Designing a minibinder against a PRC-barrel domain protein

We begin with a helical minibinder of 68 residues that has no reliably modelled position on its target, a PRC-barrel domain-containing protein from the Patescibacteria group. Every structure and binding outcome here is computed, not measured.

Target: MRMRLDLKQLKQLSVETESGQKLGKIYDVVFELEGQIIAQYLVRSLLHTKDYLISRDQVVRFEEKRIVVTDSVAKESVLSVEDPPPIRASVEPLTMRTEK

Starting binder: QRPGESPRAFVRRESARAAEELRRFGISRRVFVAIVLEEGRKNGVRLSEANVREIIRYYDEYRRELAQ

Here is the predicted structure of the unmutated complex.
């Protein structure tokens, strides 16, 4: 039976390594449009001190309450990447900012 | 990946390639950075914090060009 989740449910899963290290929760995903698949997961630690970029091929399995990833991701933490301040010309009173 | 290519040269080249996604889809800074970092991982290019800041600077520059 194929499991399905919505985005809210996906973001609630605990991201953990095979050795049991808790990395945090997914706050965003990157899609590969060819094939309509998730290419990467953006994961932020609970204290918001670290971000992790997790590629699809680093996911070992999905479980009921967690996503298990390879231990290698814990050694590749990325600085928290926040959206830049709005650039005035690119944020004119149009609806382009967060349009999807 | 190119032989002898520095991380800075890699970042410049891959950021320019990622700019196509920015122009077509208006991708976020997070997605832009993720694209370049994943290319680094796939190609064995180690990217420092300074390189991440460079990617962000490229994103801001390209984003600004789109606003013209």
């Amino acid at each position: 039976m194929r499991m399905r989740l919505d985005l809210k449910q996906l973001k609630q899963l605990s991201v953990e390594t095979e050795s049991g290290q808790k990395l945090g929760k997914i706050y965003d995903v990157v899609f590969e449009l060819e094939g309509q698949i998730i290419a990467q997961y953006l994961v932020r630690s609970l204290l918001h001190t670290k971000d992790y970029l997790i590629s699809r091929d680093q996911v070992v399995r999905f479980e009921e309450k967690r996503i298990v990833v390879t231990d290698s991701v814990a050694k590749e933490s990325v600085l928290s990447v926040e959206d830049p301040p709005p650039i005035r010309a690119s944020v004119e009173p149009l609806t382009m900012r967060t349009e999807k | 990946q190119r032989p002898g290519e520095s991380p800075r040269a890699f970042v410049r080249r891959e950021s320019a390639r990622a700019a196509e996604e920015l122009r077509r889809f208006g991708i976020s800074r997070r997605v832009f950075v993720a694209i370049v970092l994943e290319e680094g991982r796939k190609n064995g290019v180690r990217l420092s914090e300074a390189n991440v800041r460079e990617i962000i600077r490229y994103y801001d520059e390209y984003r600004r060009e789109l606003a013209q």

Mutations are always in the binder. Each mutant is built on, and compared with, the best design so far, which we call the template.

The A34I mutant is a keeper, predicted to bind better, and becomes the template. The binder now settles into a defined pose, with I34 of helix 2 against target Q40, L42 and L53. Isoleucine probably fills a largely nonpolar patch that alanine is too short to cover.

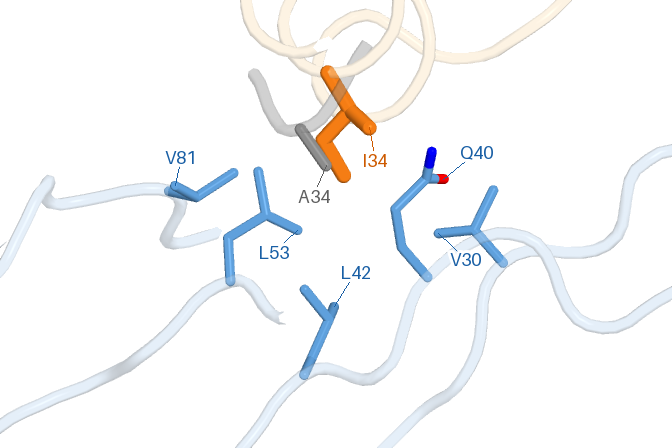
A34I near target Q40, L42 and L53, with the old side chain gray, the new one orange and target residues blue. In every panel, a dashed line is a polar contact in that particular model; the text goes by what most predictions agree on, which may be fewer bonds.

The sequence containing R29F and R30Y is predicted to bind far more loosely. In the template's helix 2, R29 rests on target P84, while R30 forms salt bridges with target D28 and D83. Aromatic rings cannot supply that positive charge, which may be why the mutant finds no dependable pose.

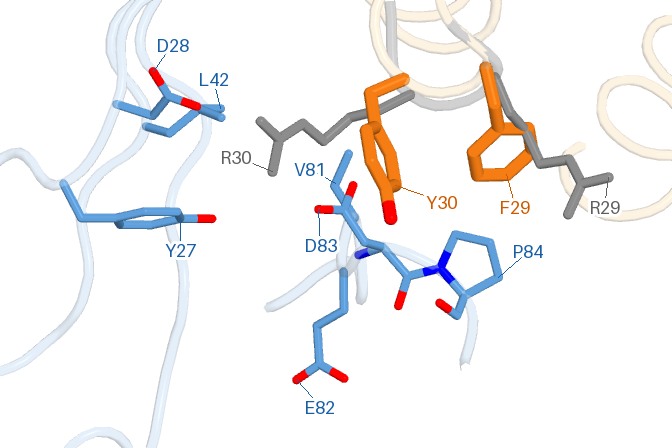
R29F and R30Y near target D28, D83 and P84.

Against the target, the F25V mutant is predicted to perform worse than the template. F25, in helix 1, packs against target L33. With valine the pose becomes uncertain, suggesting that this hydrophobic contact needs the ring's reach.

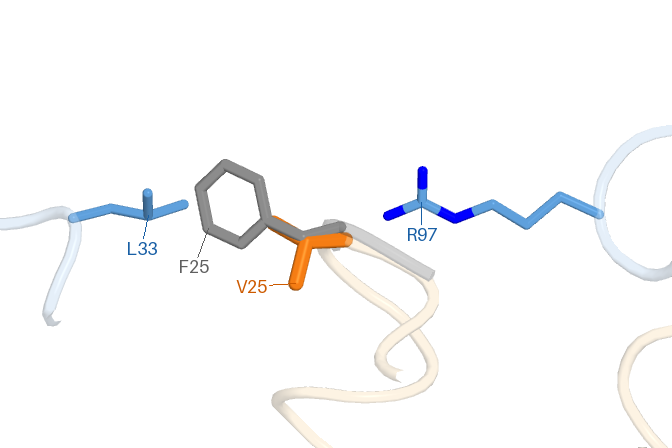
F25V near target L33 and R97.

The R29D mutant's modelled engagement with the target fades. The binder moves: D29 pairs with target R97, whereas arginine lay against target P84, and binder R30 loses target V81. The new salt bridge apparently does not repay the displacement.

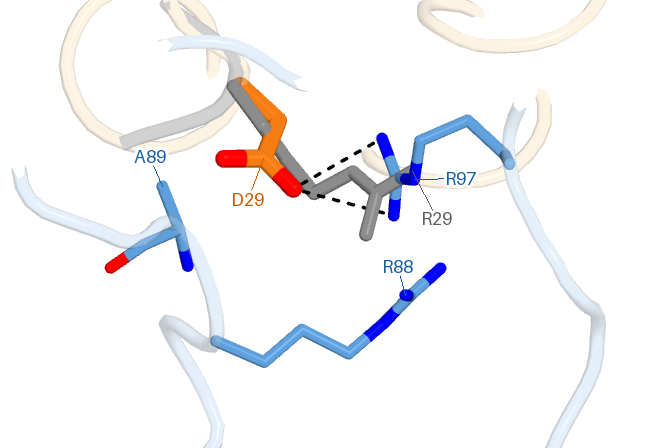
R29D near target R88, A89 and R97.

F25T with E38H is expected to weaken binding greatly. No convincing pose remains. The mutations replace both the ring against target L33 and the helix 2 glutamate that hydrogen-bonds to target S55, so we cannot divide the blame.

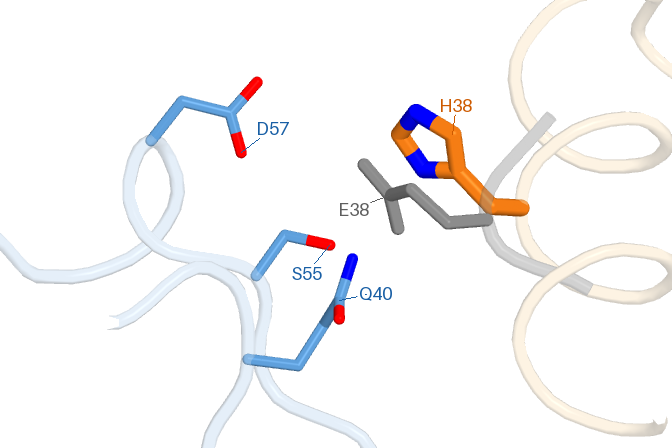
E38H near target Q40, S55 and D57.

The S48A and I56R mutant is a keeper, predicted to bind far better, and becomes the template. Neither old residue holds a steady contact. A48, in a loop, only grazes target L79, but R56 in helix 3 hydrogen-bonds to the backbone of target S80 and E82 and lies against P84. The pose adjusts, giving salt bridges from binder R29 to target D83 and binder R30 to target E82. Arginine suits this acidic loop and is the likelier contributor, though it is not tested alone.

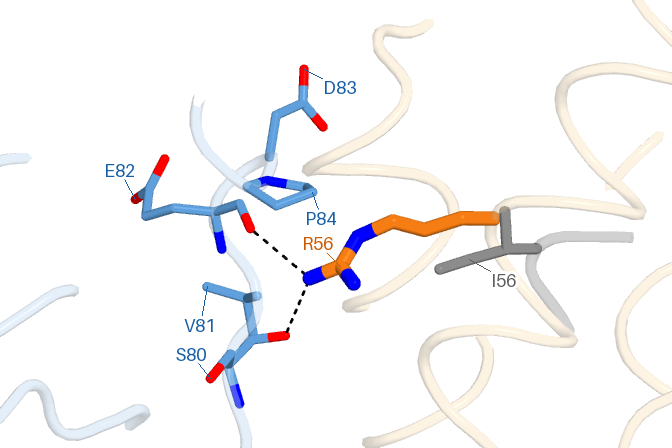
I56R near target S80, E82 and P84.

The sequence containing L47V and V52H is predicted to bind far more loosely. Loop residue L47 brushes target L79, and V52 in helix 3 packs against it. V47 makes no lasting contact, H52 merely skims target V78, and in the shifted pose binder R29 loses its salt bridge. The snug fit around target L79 seems to matter.

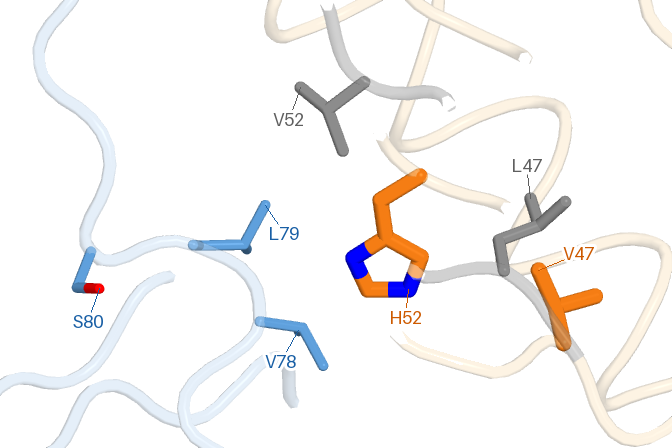
L47V and V52H near target V78, L79 and S80.

Against the target, the L37Y and E49Q mutant is predicted to perform far worse than the template. In helix 2, Y37 keeps leucine's contact with target L79 and adds L53. In helix 3, Q49 trades glutamate's hydrogen bonds with target S80 for one to the V78 backbone. Losing the bonds to S80 may outweigh the extra packing.

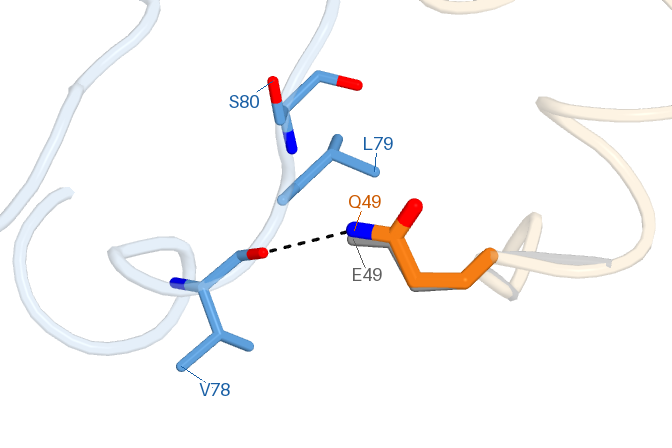
E49Q near target V78, L79 and S80.

The E38D and G40A mutant's modelled engagement with the target intensifies, and it becomes the template. D38 keeps the hydrogen bond to target S55, but its shorter side chain no longer puts negative charge close to target D57. Binder R41 also gains contact with target E76. Position 40 has no steady contact before or after, although alanine generally stabilizes a helix relative to glycine. Either mutation could help.

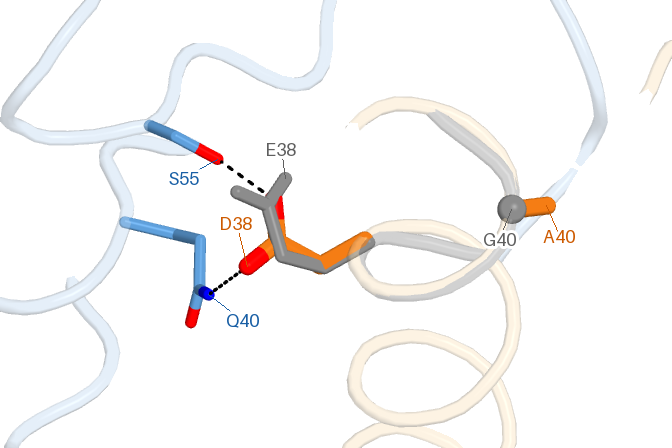
E38D and G40A near target Q40 and S55.

L37V with A50E is expected to leave binding about as it is, so the template stays. Valine only brushes target L53 and L79, where leucine packs against L79, and position 50 in helix 3 remains off the interface. A smaller hydrophobic residue at 37 appears tolerable, at least in this pairing.

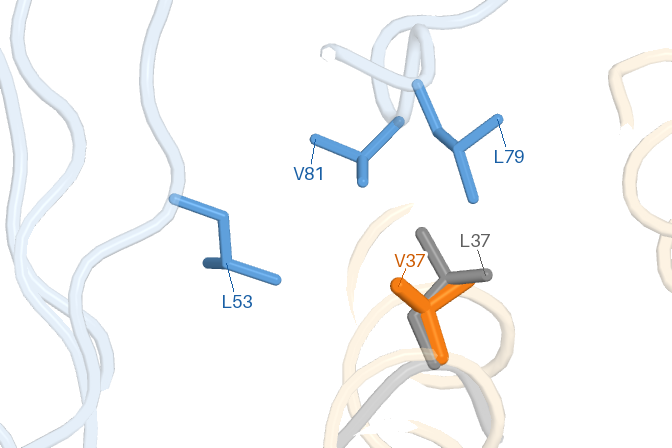
L37V near target L53, L79 and V81.

The R29V and R64K mutant is one to drop, predicted to bind worse. Valine cannot keep the salt bridge to target D83, and binder R56 loosens its contacts with target S80 and P84. Position 64, in helix 3, has no steady contact either way, so R29V is the likelier cause.

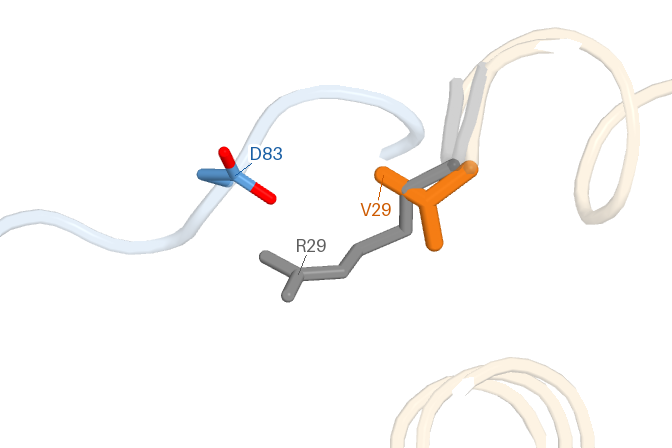
R29V near target D83.

The sequence containing R29K and R56L is predicted to bind far more loosely. K29 keeps the charge yet fails to hold target D83. L56 just grazes target V81, and its side chain cannot make arginine's hydrogen bonds to the loop backbone. The binder shifts, and its I34 and L37 come away from target V81 and L79, respectively.

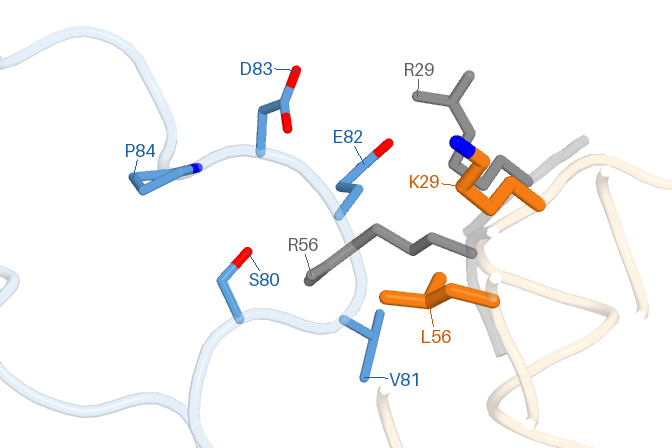
R29K and R56L near target S80, E82, D83 and P84.

Against the target, the R29E and R56I mutant is predicted to perform far worse than the template. Neither new residue keeps a steady contact, and in the altered pose binder V33 and I34 leave target V81. Glutamate is probably a poor neighbor for target D83, and the two arginines seem to hold nearby hydrophobic packing in place.

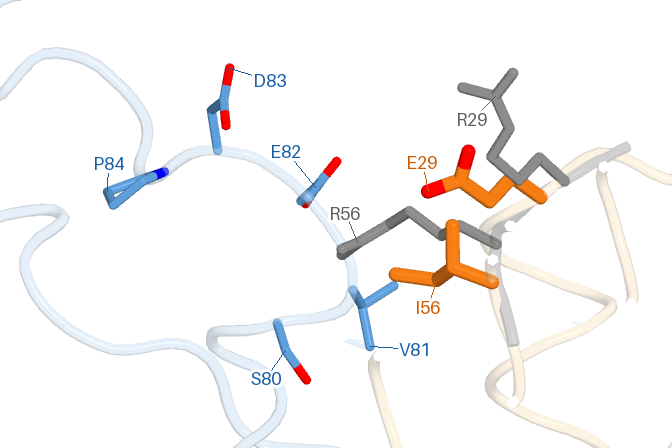
R29E and R56I near target S80, E82, D83 and P84.

The I34R and R41Y mutant's modelled engagement with the target fades sharply. It has no trustworthy pose. R34 puts a charge where isoleucine meets target L42, L53 and V81, while Y41, in helix 2, gives up arginine's salt bridge to target D57. Either change could be costly.

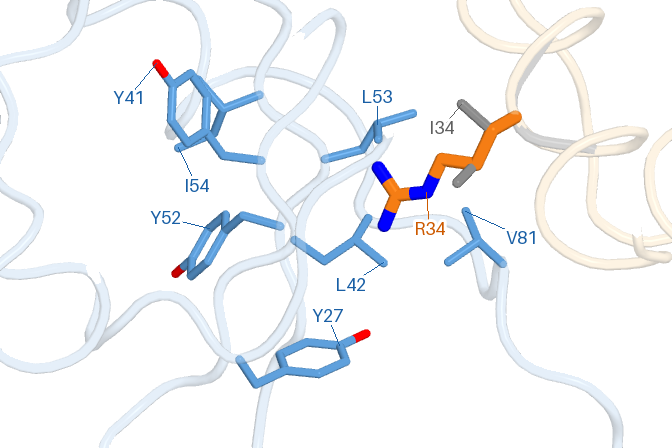
I34R near target L42, L53 and V81.

L37A with D38L is expected to weaken binding greatly. The binder cannot be placed with any certainty. Alanine offers target L79 much less surface than leucine does, and a leucine side chain at 38 cannot hydrogen-bond to target S55, so two adjacent contacts are plausibly lost together.

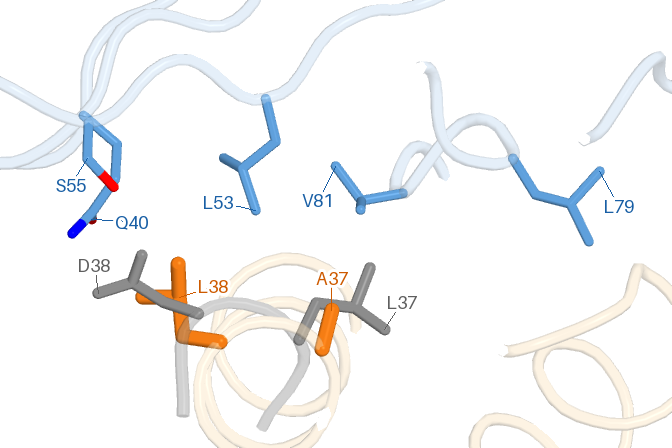
L37A and D38L near target L53, S55 and L79.

The R30V and V52L mutant is one to drop, predicted to bind far worse. Its pose is unresolved. Valine at 30 cannot replace the salt bridges to target D28 and E82, and is much shorter than the arginine lying along target L42 and V81. Leucine at 52 might crowd target L79, but its effect is not isolated.

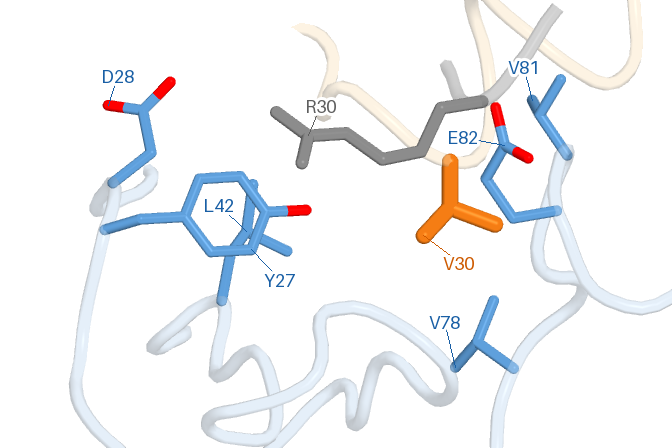
R30V near target D28, L42, V81 and E82.

The sequence containing L37N and R41K is predicted to bind far more loosely. Polar N37 touches target L53 instead of L79. K41 forms a salt bridge with target E76 in place of D57, and hydrogen-bonds to target Q58 and the L53 backbone. These new bonds apparently fail to offset the losses, which include binder E49's bond to the target S80 backbone.

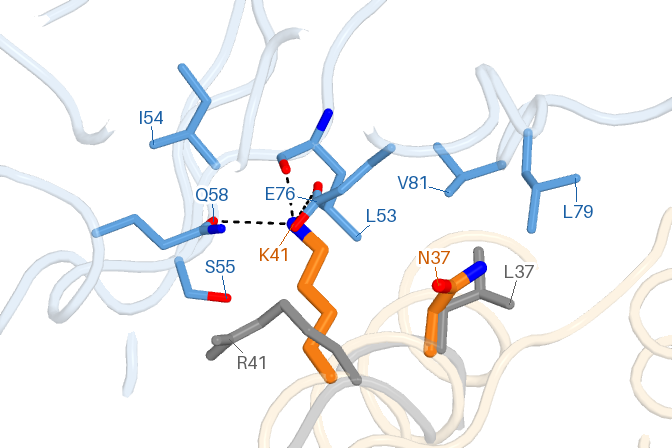
L37N and R41K near target L53, Q58, E76 and L79.

Against the target, the R41Q and E49Y mutant is predicted to perform far worse than the template. Q41 still touches target E76 but loses D57 and Q58. Y49 only skims target L79, without glutamate's hydrogen bonds to S80. The pose shifts, plausibly because two polar anchors go at once.

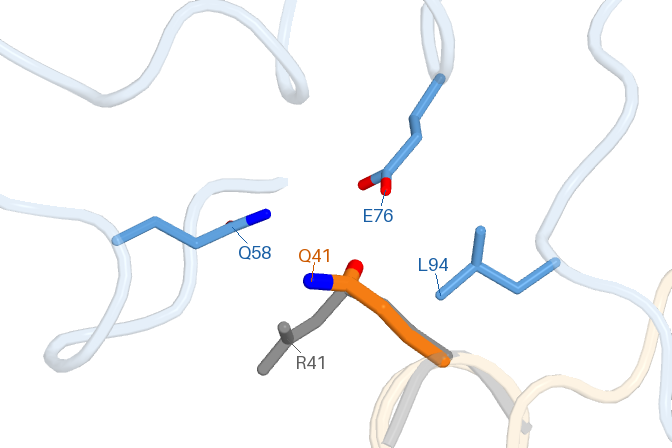
R41Q near target Q58 and E76.

The best design overall carries A34I, E38D, G40A, S48A and I56R. It has a confidently modelled interface and is predicted to bind far better than the start.

Final binder: QRPGESPRAFVRRESARAAEELRRFGISRRVFVIIVLDEARKNGVRLAEANVREIRRYYDEYRRELAQ

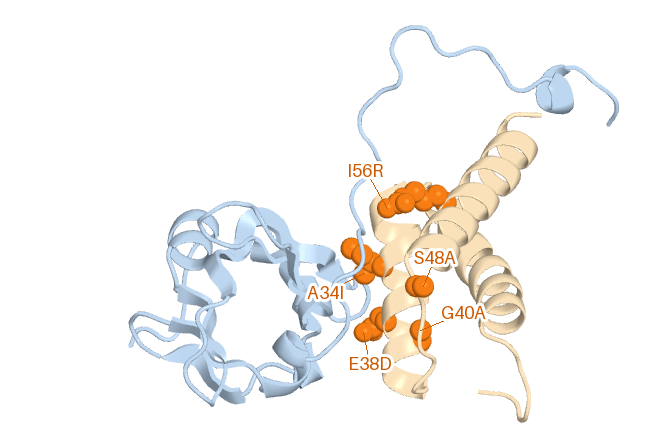
The final complex, with the target pale blue, the binder pale orange and side chains that differ from the start as orange spheres.

The predictions favor a hydrophobic center on the binder: I34 against target L42, L53 and V81, V33 against target V81, and V52 with leucine or valine at 37 around target L79. To one side, the large ring of binder F25 covers target L33.

Around that center they favor binder arginines: R29 for target D83, R30 for target D28 and E82, R41 for target D57, and R56 for the backbone of target S80 and E82. Binder D38 and E49 add hydrogen bonds to target S55 and S80, respectively.

They disfavor shrinking F25, putting charged or polar residues in the hydrophobic center, bringing negative charge close to target D57, and replacing the interface arginines, even with lysine. Most mutations come in pairs, so these preferences are firmest at binder positions 25, 29 and 34, where single mutants support them.